Designing a minibinder against a PTS EIIA domain

How does a small helical protein grip a surface where greasy side chains lie among charges and hydrogen-bonding groups? It must cover the nonpolar patches without burying polar atoms unpartnered. That is the problem posed by this site on the PTS EIIA type-1 domain-containing protein of Suicoccus acidiformans. All structures and binding effects here are model predictions, not experimental findings.

Target sequence: MISMNIFKNFFNNIAKKENEDCIVYSPANGDILDLKNVSDEVFASETMGKGIAIIPKEGSVHAPFDGQVMTIFPTGHAIGVKNSMGVELLIHIGINSVELGGEGFKVLVKEGERINQGQKLIEFSISTLIENNLDPTIMIVVTNTDNFSNIKQIDNEQTEIGAELLFLRRRE

Starting binder, 72 residues: SAFRMAREYLSAFPSNDDEESVERLREAVEEAEEYVEEIEDEEERERFSFDVRLLKKILKALEERLERKARR

The predicted pose of the binder on its target:
């Protein structure tokens, strides 16, 4: 039935809906910044993957989808997570924030822990970063970018925890 | 072990970008790739595989930064 009604339009809608169902929700409140415009070439070159950046207004990072904690950097400034659709994310808090040796970061989850979208993962001190002359920008990187035919970011200047942020289309 | 070396490198990312540090990371990644096949527990193997994939991306990004510095 459905394949006969709007044959051409149906084909386009299926491809669009399936790919846009891979959604990354914002882990932070703040101002959106294109990843290419961050001041650290390790991220801005997109060699590690495509993504987006957030200049945070509040010192917390939340789960971007239902999934699992895959890795937590020992200093607590970065976390790797994965969902059931195979999206692999690195969330990296601040530029050169590893220099703090863990000061100002509090990790609230453990490696291997199942997580629910919106769950708080890390608390961090924006003031500690600023006092140490560090940029608090959060980089959100799809580290398995090559597994997706398209990664589209929301066209907004600001985002909130739980808002739609990235739309990924899996390769067949 | 290759796992411990990989975790130590993550604790210094992305500040560890001199030629010697990047070469040591390359060696650690190669060793970690071999080790992953020996991990019996599927959940542990999947998490370590995630780390290896991440370290490979980090390695590539650091190598590109070194190349840009050398071209100045």
């Amino acid at each position: 039935m459905i394949s006969m009604n709007i044959f051409k339009n149906f084909f386009n809608n299926i491809a669009k809906k399936e790919n846009e169902d891979c959604i990354v929700y914002s882990p932070a409140n703040g101002d959106i910044l294109d990843l290419k415009n961050v001041s650290d070439e390790v991220f801005a070159s997109e060699t590690m993957g495509k993504g987006i950046a957030i200049i945070p207004k509040e010192g917390s990072v939340h789960a971007p989808f239902d999934g699992q904690v895959m890795t937590i950097f020992p200093t607590g400034h970065a976390i790797g997570v994965k969902n059931s659709m195979g999206v692999e994310l690195l969330i990296h808090i601040g530029i050169n924030s590893v220099e703090l040796g863990g000061e100002g970061f509090k990790v609230l989850v453990k490696e291997g822990e199942r997580i629910n979208q919106g769950q708080k993962l890390i608390e961090f001190s924006i003031s500690t970063l600023i006092e140490n002359n560090l940029d608090p920008t959060i980089m959100i990187v799809v580290t398995n970018t090559d597994n997706f035919s398209n990664i589209k970011q929301i066209d907004n200047e600001q985002t909130e925890i739980g808002a739609e942020l990235l739309f990924l289309r899996r390769r067949e | 072990s290759a796992f411990r070396m990989a975790r130590e490198y993550l604790s210094a990312f992305p500040s560890n970008d001199d030629e010697e540090s990047v070469e040591r990371l390359r060696e650690a990644v190669e060793e970690a790739e071999e080790y992953v096949e020996e991990i019996e527990d599927e959940e542990e193997r999947e998490r370590f595989s995630f780390d290896v994939r991440l370290l490979k991306k980090i390695l590539k990004a650091l190598e590109e930064r070194l190349e840009r510095k050398a071209r100045r």

The binder faces the target with its first and third helices. Every mutation is in the binder, and each round is compared with the current lead, initially this starting design.

Round 1. What happens with tyrosine in place of Leu10, histidine in place of Arg47, leucine in place of Phe50 and glutamate in place of Asp51? Result: Predicted binding is far weaker. On the third helix, Leu50 loses the ring's packing against target Thr71 and Gly80, and Glu51 loses the hydrogen bond to Thr71. Either loss could matter.

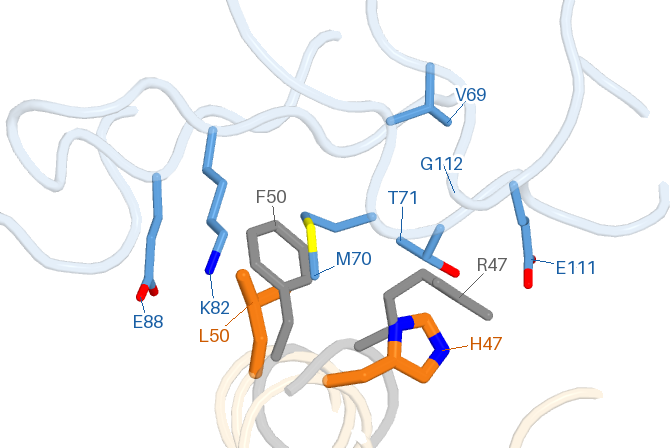
Leu50 and His47 near target Met70, Thr71 and Glu88, with old side chains gray, new ones orange and target residues blue. Throughout, dashed lines are the polar contacts of just the one model drawn; a bond that most other predictions lack is treated as absent in the text.

Round 2. What about valine in place of Leu10, lysine in place of Ser15, tyrosine in place of Phe50 and leucine in place of Arg53? Result: The predicted effect is strongly negative. Tyr50 keeps its packing and adds a hydrogen bond to target Leu89's backbone. However, Arg53's salt bridge to target Glu88 disappears, and binder Phe13 leaves target Met48, Phe73 and His92.

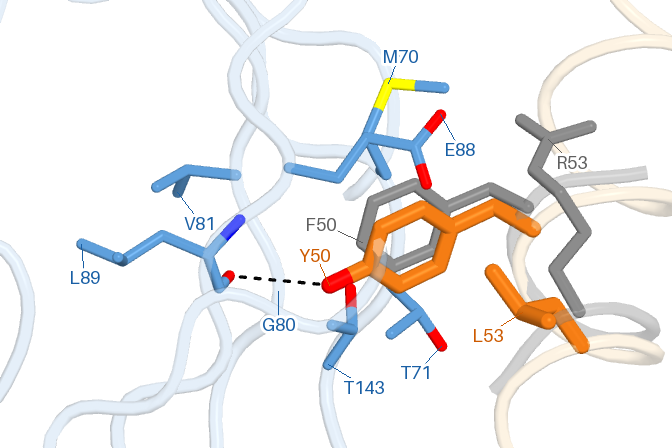
Tyr50 and Leu53 near target Met70, Glu88 and Leu89.

Round 3. Does the site accept tyrosine in place of Ser15, tryptophan in place of Glu46, aspartate in place of Leu54 and arginine in place of Lys60? Result: The set is predicted to be highly deleterious. No reliable binding arrangement emerges. Leu54 ordinarily rests against target Phe73 and Leu90, where a buried carboxylate is probably costly.

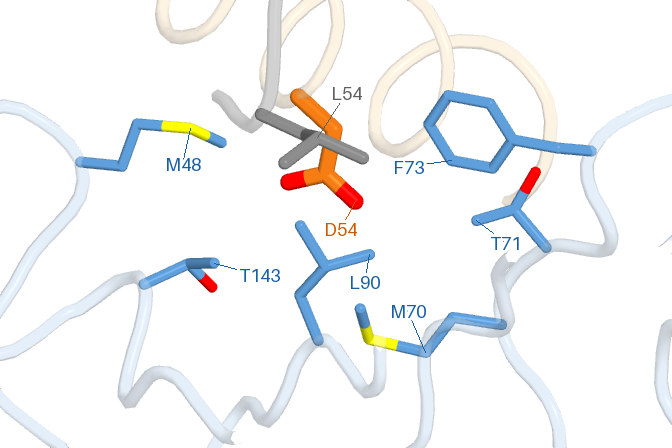
Asp54 near target Phe73 and Leu90.

Round 4. What follows from phenylalanine in place of Leu10, proline in place of both Phe13 and Leu54, and leucine in place of Arg65? Result: These mutations are predicted to diminish binding sharply, and the binder's placement becomes uncertain. Phe13 normally nestles among target Val42, Phe43, Met48, Phe73 and His92. Proline removes that ring, and at position 54 may also distort the helix.

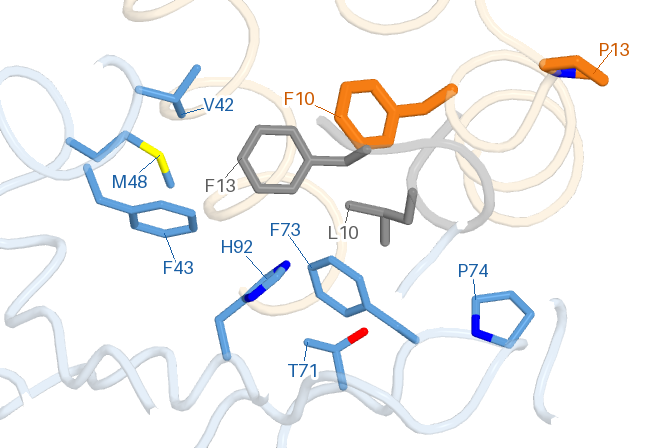
Pro13 and Phe10, laid onto the earlier pose, near target Phe43 and Phe73.

Round 5. How about methionine in place of Pro14, histidine in place of Glu43, arginine in place of Phe50 and glutamine in place of Arg65? Result: Predicted binding is much weaker, with no dependable complex. Charged, flexible arginine is plausibly a poor substitute for a flat ring lying against target Met70 and Gly80.

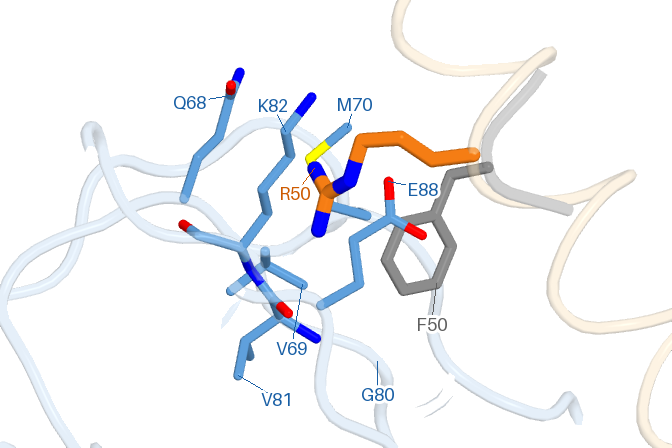
Arg50, laid onto the earlier pose, near target Met70, Gly80 and Lys82.

Round 6. And glutamine in place of Phe13, methionine in place of Phe50, glutamate in place of Arg53 and alanine in place of Arg65? Result: The predicted effect is severely negative, and the docking is unresolved. Two aromatic rings go at once, along with the arginines that pair with target Glu88 and Asp40, so no single cause stands out.

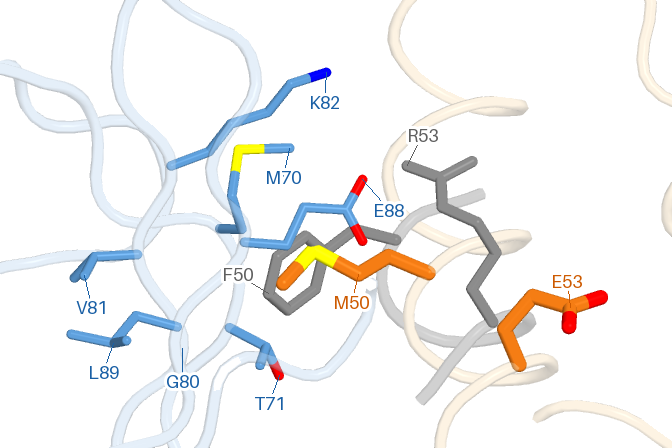
Met50 and Glu53 near target Met70, Lys82 and Glu88.

Round 7. What comes of tryptophan in place of Arg7, leucine in place of Phe13, valine in place of Arg47 and lysine in place of Phe50? Result: This combination is predicted to be very deleterious. Again no trustworthy arrangement appears. Leucine keeps position 13 nonpolar but may underfill its pocket, while lysine brings charge to the patch around target Met70.

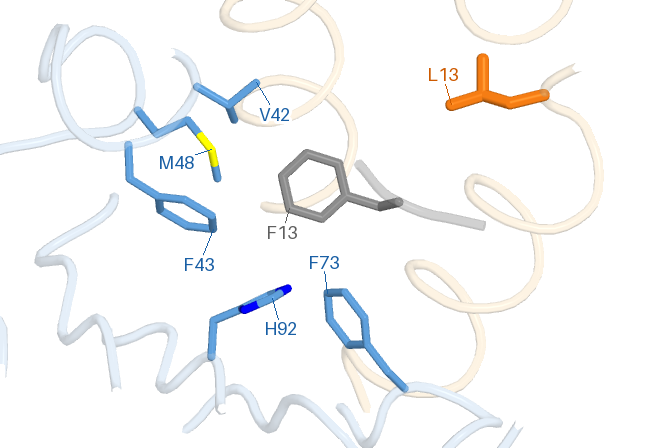
Leu13, laid onto the earlier pose, near target Val42, Phe43 and Phe73.

Round 8. What about phenylalanine in place of Arg7, valine in place of Leu10, methionine in place of Ala12 and tyrosine in place of Ile58? Result: The predicted effect is neutral, and the current lead stays. Phe7 trades arginine's polar contacts for packing on target Phe73, which Val10 vacates. Binder Arg4 takes over the salt bridge to target Glu111, and Tyr58 reaches target Val42. Gains and losses seem to cancel.

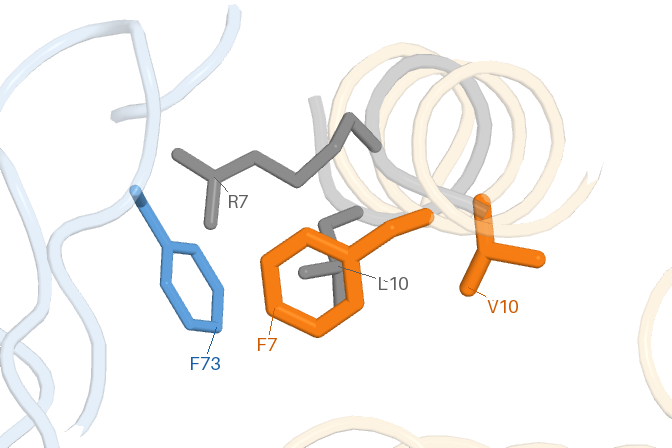
Phe7 and Val10 near target Phe73, with the old binder laid onto the new pose.

Round 9. What happens with serine in place of Glu46, lysine in place of Arg47, and glutamate in place of both Arg53 and Arg65? Result: Predicted binding is weaker. Lys47 gains a salt bridge to target Glu111, but those to target Lys82, Glu88 and Asp40 vanish, probably a poor exchange.

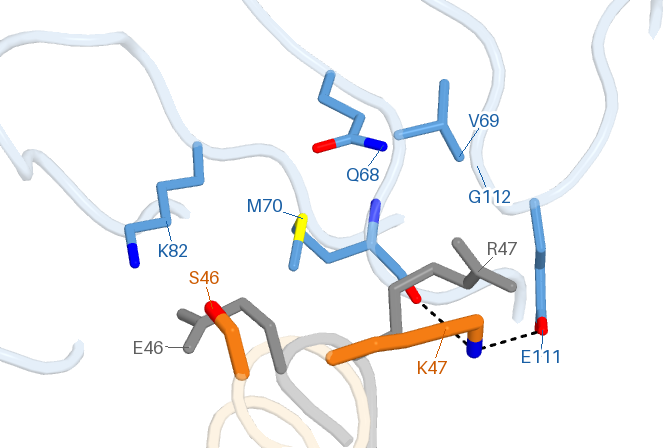
Lys47 and Ser46 near target Met70, Lys82 and Glu111.

Round 10. How does the binder fare with aspartate in place of Ser11, isoleucine in place of Phe13, histidine in place of Glu46 and serine in place of Arg47? Result: The set is predicted to diminish binding. Asp11 gains a hydrogen bond to target Thr75, but Ile13 only grazes target Val42. The abandoned pocket likely outweighs the new bond, and the salt bridges to target Lys82 and Asp40 go too.

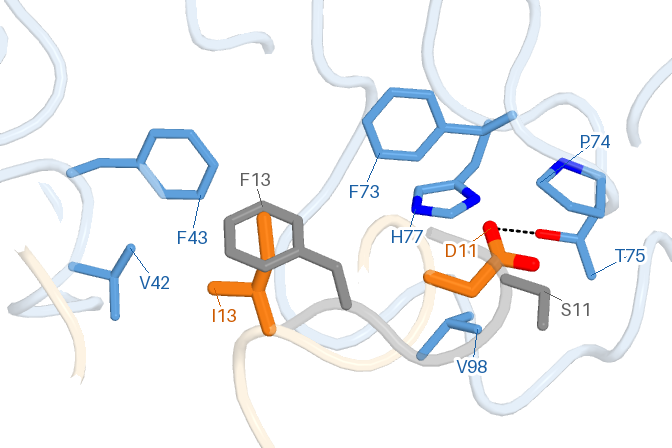
Ile13 and Asp11 near target Val42, Phe73 and Thr75.

Round 11. What of glutamine in place of Ser11, valine in place of Ala12, arginine in place of Glu64 and glutamate in place of Arg65? Result: Together they are predicted to be neutral and are not kept. Arg64 leaves target Thr47 to pair with target Glu41, perhaps offsetting Glu65, which loses the bridge to target Asp40 and faces Glu41's like charge.

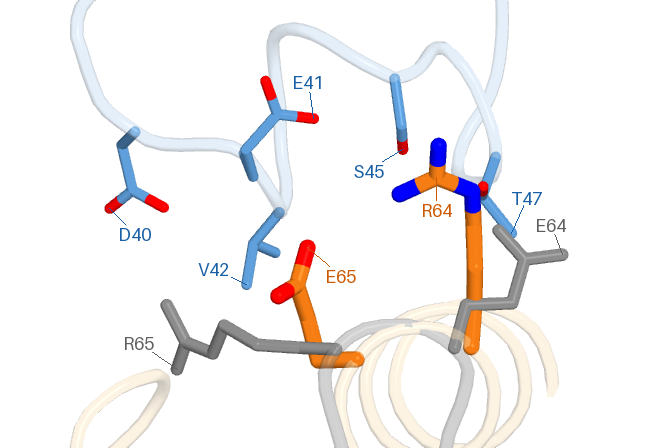
Arg64 and Glu65 near target Asp40, Glu41 and Thr47.

Round 12. What follows from asparagine in place of Ser11, threonine in place of Pro14, aspartate in place of Glu46 and alanine in place of Ile58? Result: The set is predicted to boost binding, and all four enter the current lead. Asn11 adds hydrogen bonds to target Thr75's side chain and backbone, and its own backbone bonds to target His77. Thr14 settles against target Val42, while Asp46 and Ala58 retain contact with target Lys82 and Met48, respectively. The new network may explain the gain, though no mutation is tested alone.

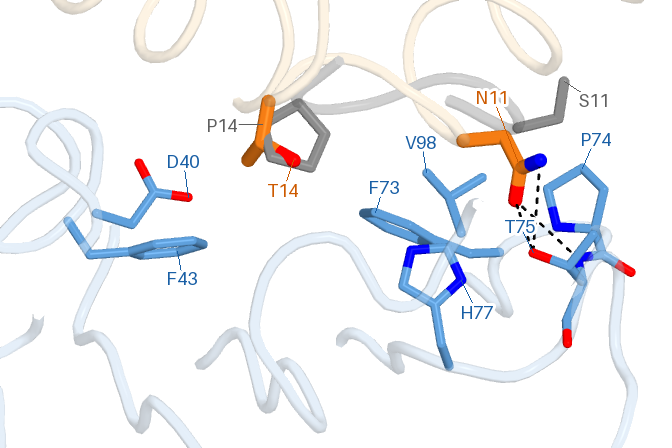
Asn11 and Thr14 near target Pro74, Thr75 and His77.

Round 13. What about asparagine in place of both Leu10 and Asp51, valine in place of Phe50 and lysine in place of Glu64? Result: Predicted binding is far weaker. Val50 no longer covers target Thr71 and Gly80, and hydrogen bonds from positions 51 and 64 to target Thr71 and Thr47 disappear. Asn10 meets target Val98 instead of Phe73, suggesting that the first helix shifts.

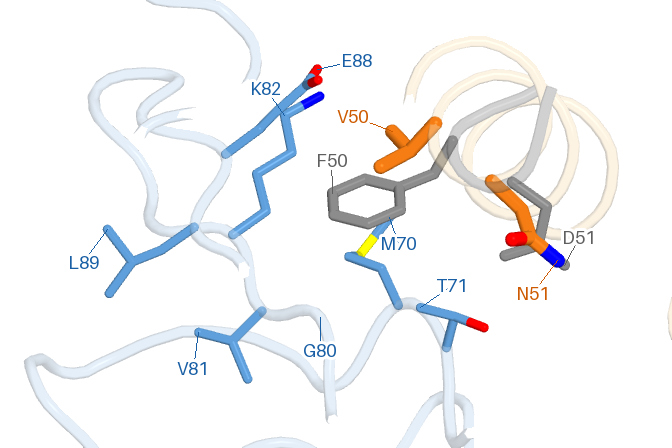
Val50 and Asn51 near target Met70, Thr71 and Gly80.

Round 14. Does the site accept valine in place of Leu10, histidine in place of Asp51, tryptophan in place of Lys57 and tyrosine in place of Lys60? Result: The predicted effect is strongly negative, with no credible placement. Bulky rings may crowd target Thr71, Met48 and Thr47, but without contacts the cause stays open.

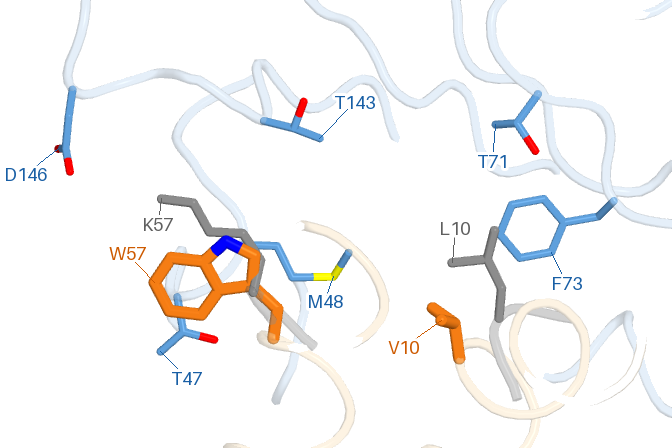
Trp57 and Val10 near target Met48, Phe73 and Asp146.

Round 15. And aspartate in place of Asn11, isoleucine in place of Ala12, proline in place of Thr14 and arginine in place of Glu31? Result: The mutations are predicted to be deleterious. Asp11 still bonds to target Thr75, but the backbone bond to target His77 goes, and binder Phe13 slips off target Phe43 and Phe73. Arg31 lies outside the interface, so a poorer fit of the first helix seems likelier.

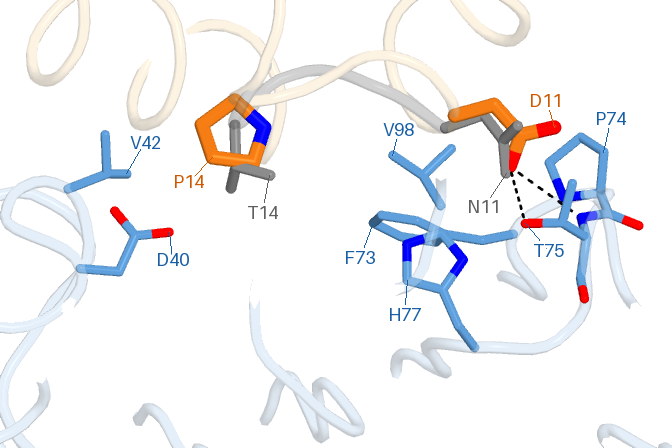
Asp11 and Pro14 near target Val42, Thr75 and His77.

Round 16. What comes of arginine in place of Ala12, leucine in place of Ser15, methionine in place of Leu25 and glutamate in place of Lys60? Result: The set is predicted to be beneficial and becomes the current lead. Where serine hardly reaches, Leu15 lies against target Asn96, Val98 and Glu99, and binder Thr14 now hydrogen-bonds to Asn96. This wider coverage probably helps, since Arg12 and Met25 make little or no contact and Glu60 simply stays on target Thr47.

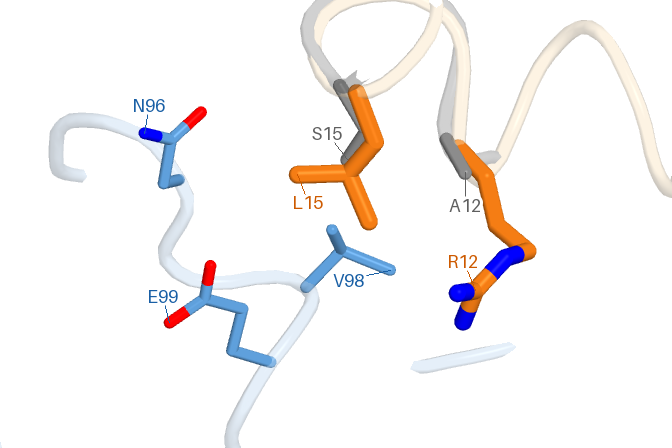
Leu15 and Arg12 near target Asn96, Val98 and Glu99.

Round 17. What happens with asparagine in place of Arg7, phenylalanine in place of Asn11, tyrosine in place of Arg65 and aspartate in place of Arg68? Result: Predicted binding is much weaker. Phe11 packs against target Phe73 but cannot supply asparagine's side-chain hydrogen bonds. Salt bridges to target Glu111, Asp40 and Glu41 also go, probably compounding the loss.

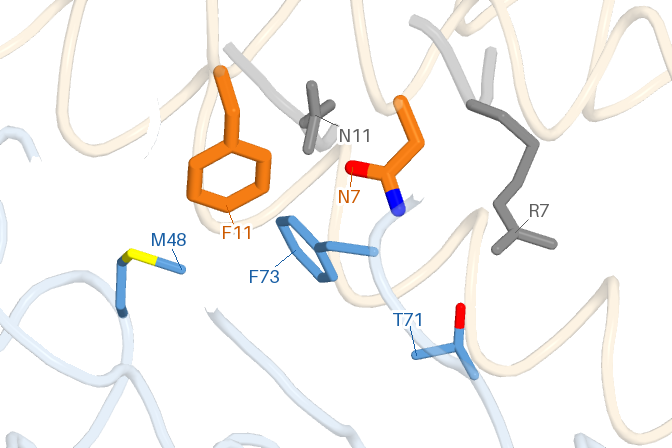
Phe11 and Asn7 near target Thr71 and Phe73, with the old binder laid onto the new pose.

The best design comes from round 16 and carries the mutations of rounds 12 and 16. Its modelled interface is confident, and its predicted binding is stronger than the starting design's.

Final binder: SAFRMAREYLNRFTLNDDEESVERMREAVEEAEEYVEEIEDEEERDRFSFDVRLLKKALEALEERLERKARR

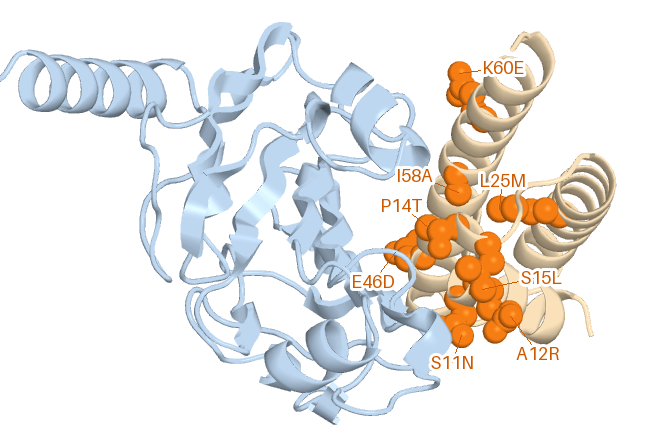
The final complex, with the target pale blue, the binder pale orange and side chains that differ from the start as orange spheres.

What, then, does this target want? The predictions favor a nonpolar core: binder Phe13 in the pocket around target Phe43 and Phe73, Phe50 across target Met70 and Gly80, and Leu54 against target Phe73 and Leu90. Every round that replaces one of these fares worse, as does every round that alters Asp51, the partner of target Thr71, though always alongside other mutations.

Around that core, they favor an amide at binder position 11 for target Thr75, threonine at 14 for target Asn96, and leucine at 15 over target Val98. Basic side chains at binder positions 7, 53, 65 and 68 complement the target's acidic rim, although 7 and 65 appear replaceable when another arginine finds an acid nearby. The predictions argue against shrinking the core rings, putting charge or proline into the core, and shedding several salt bridges at once.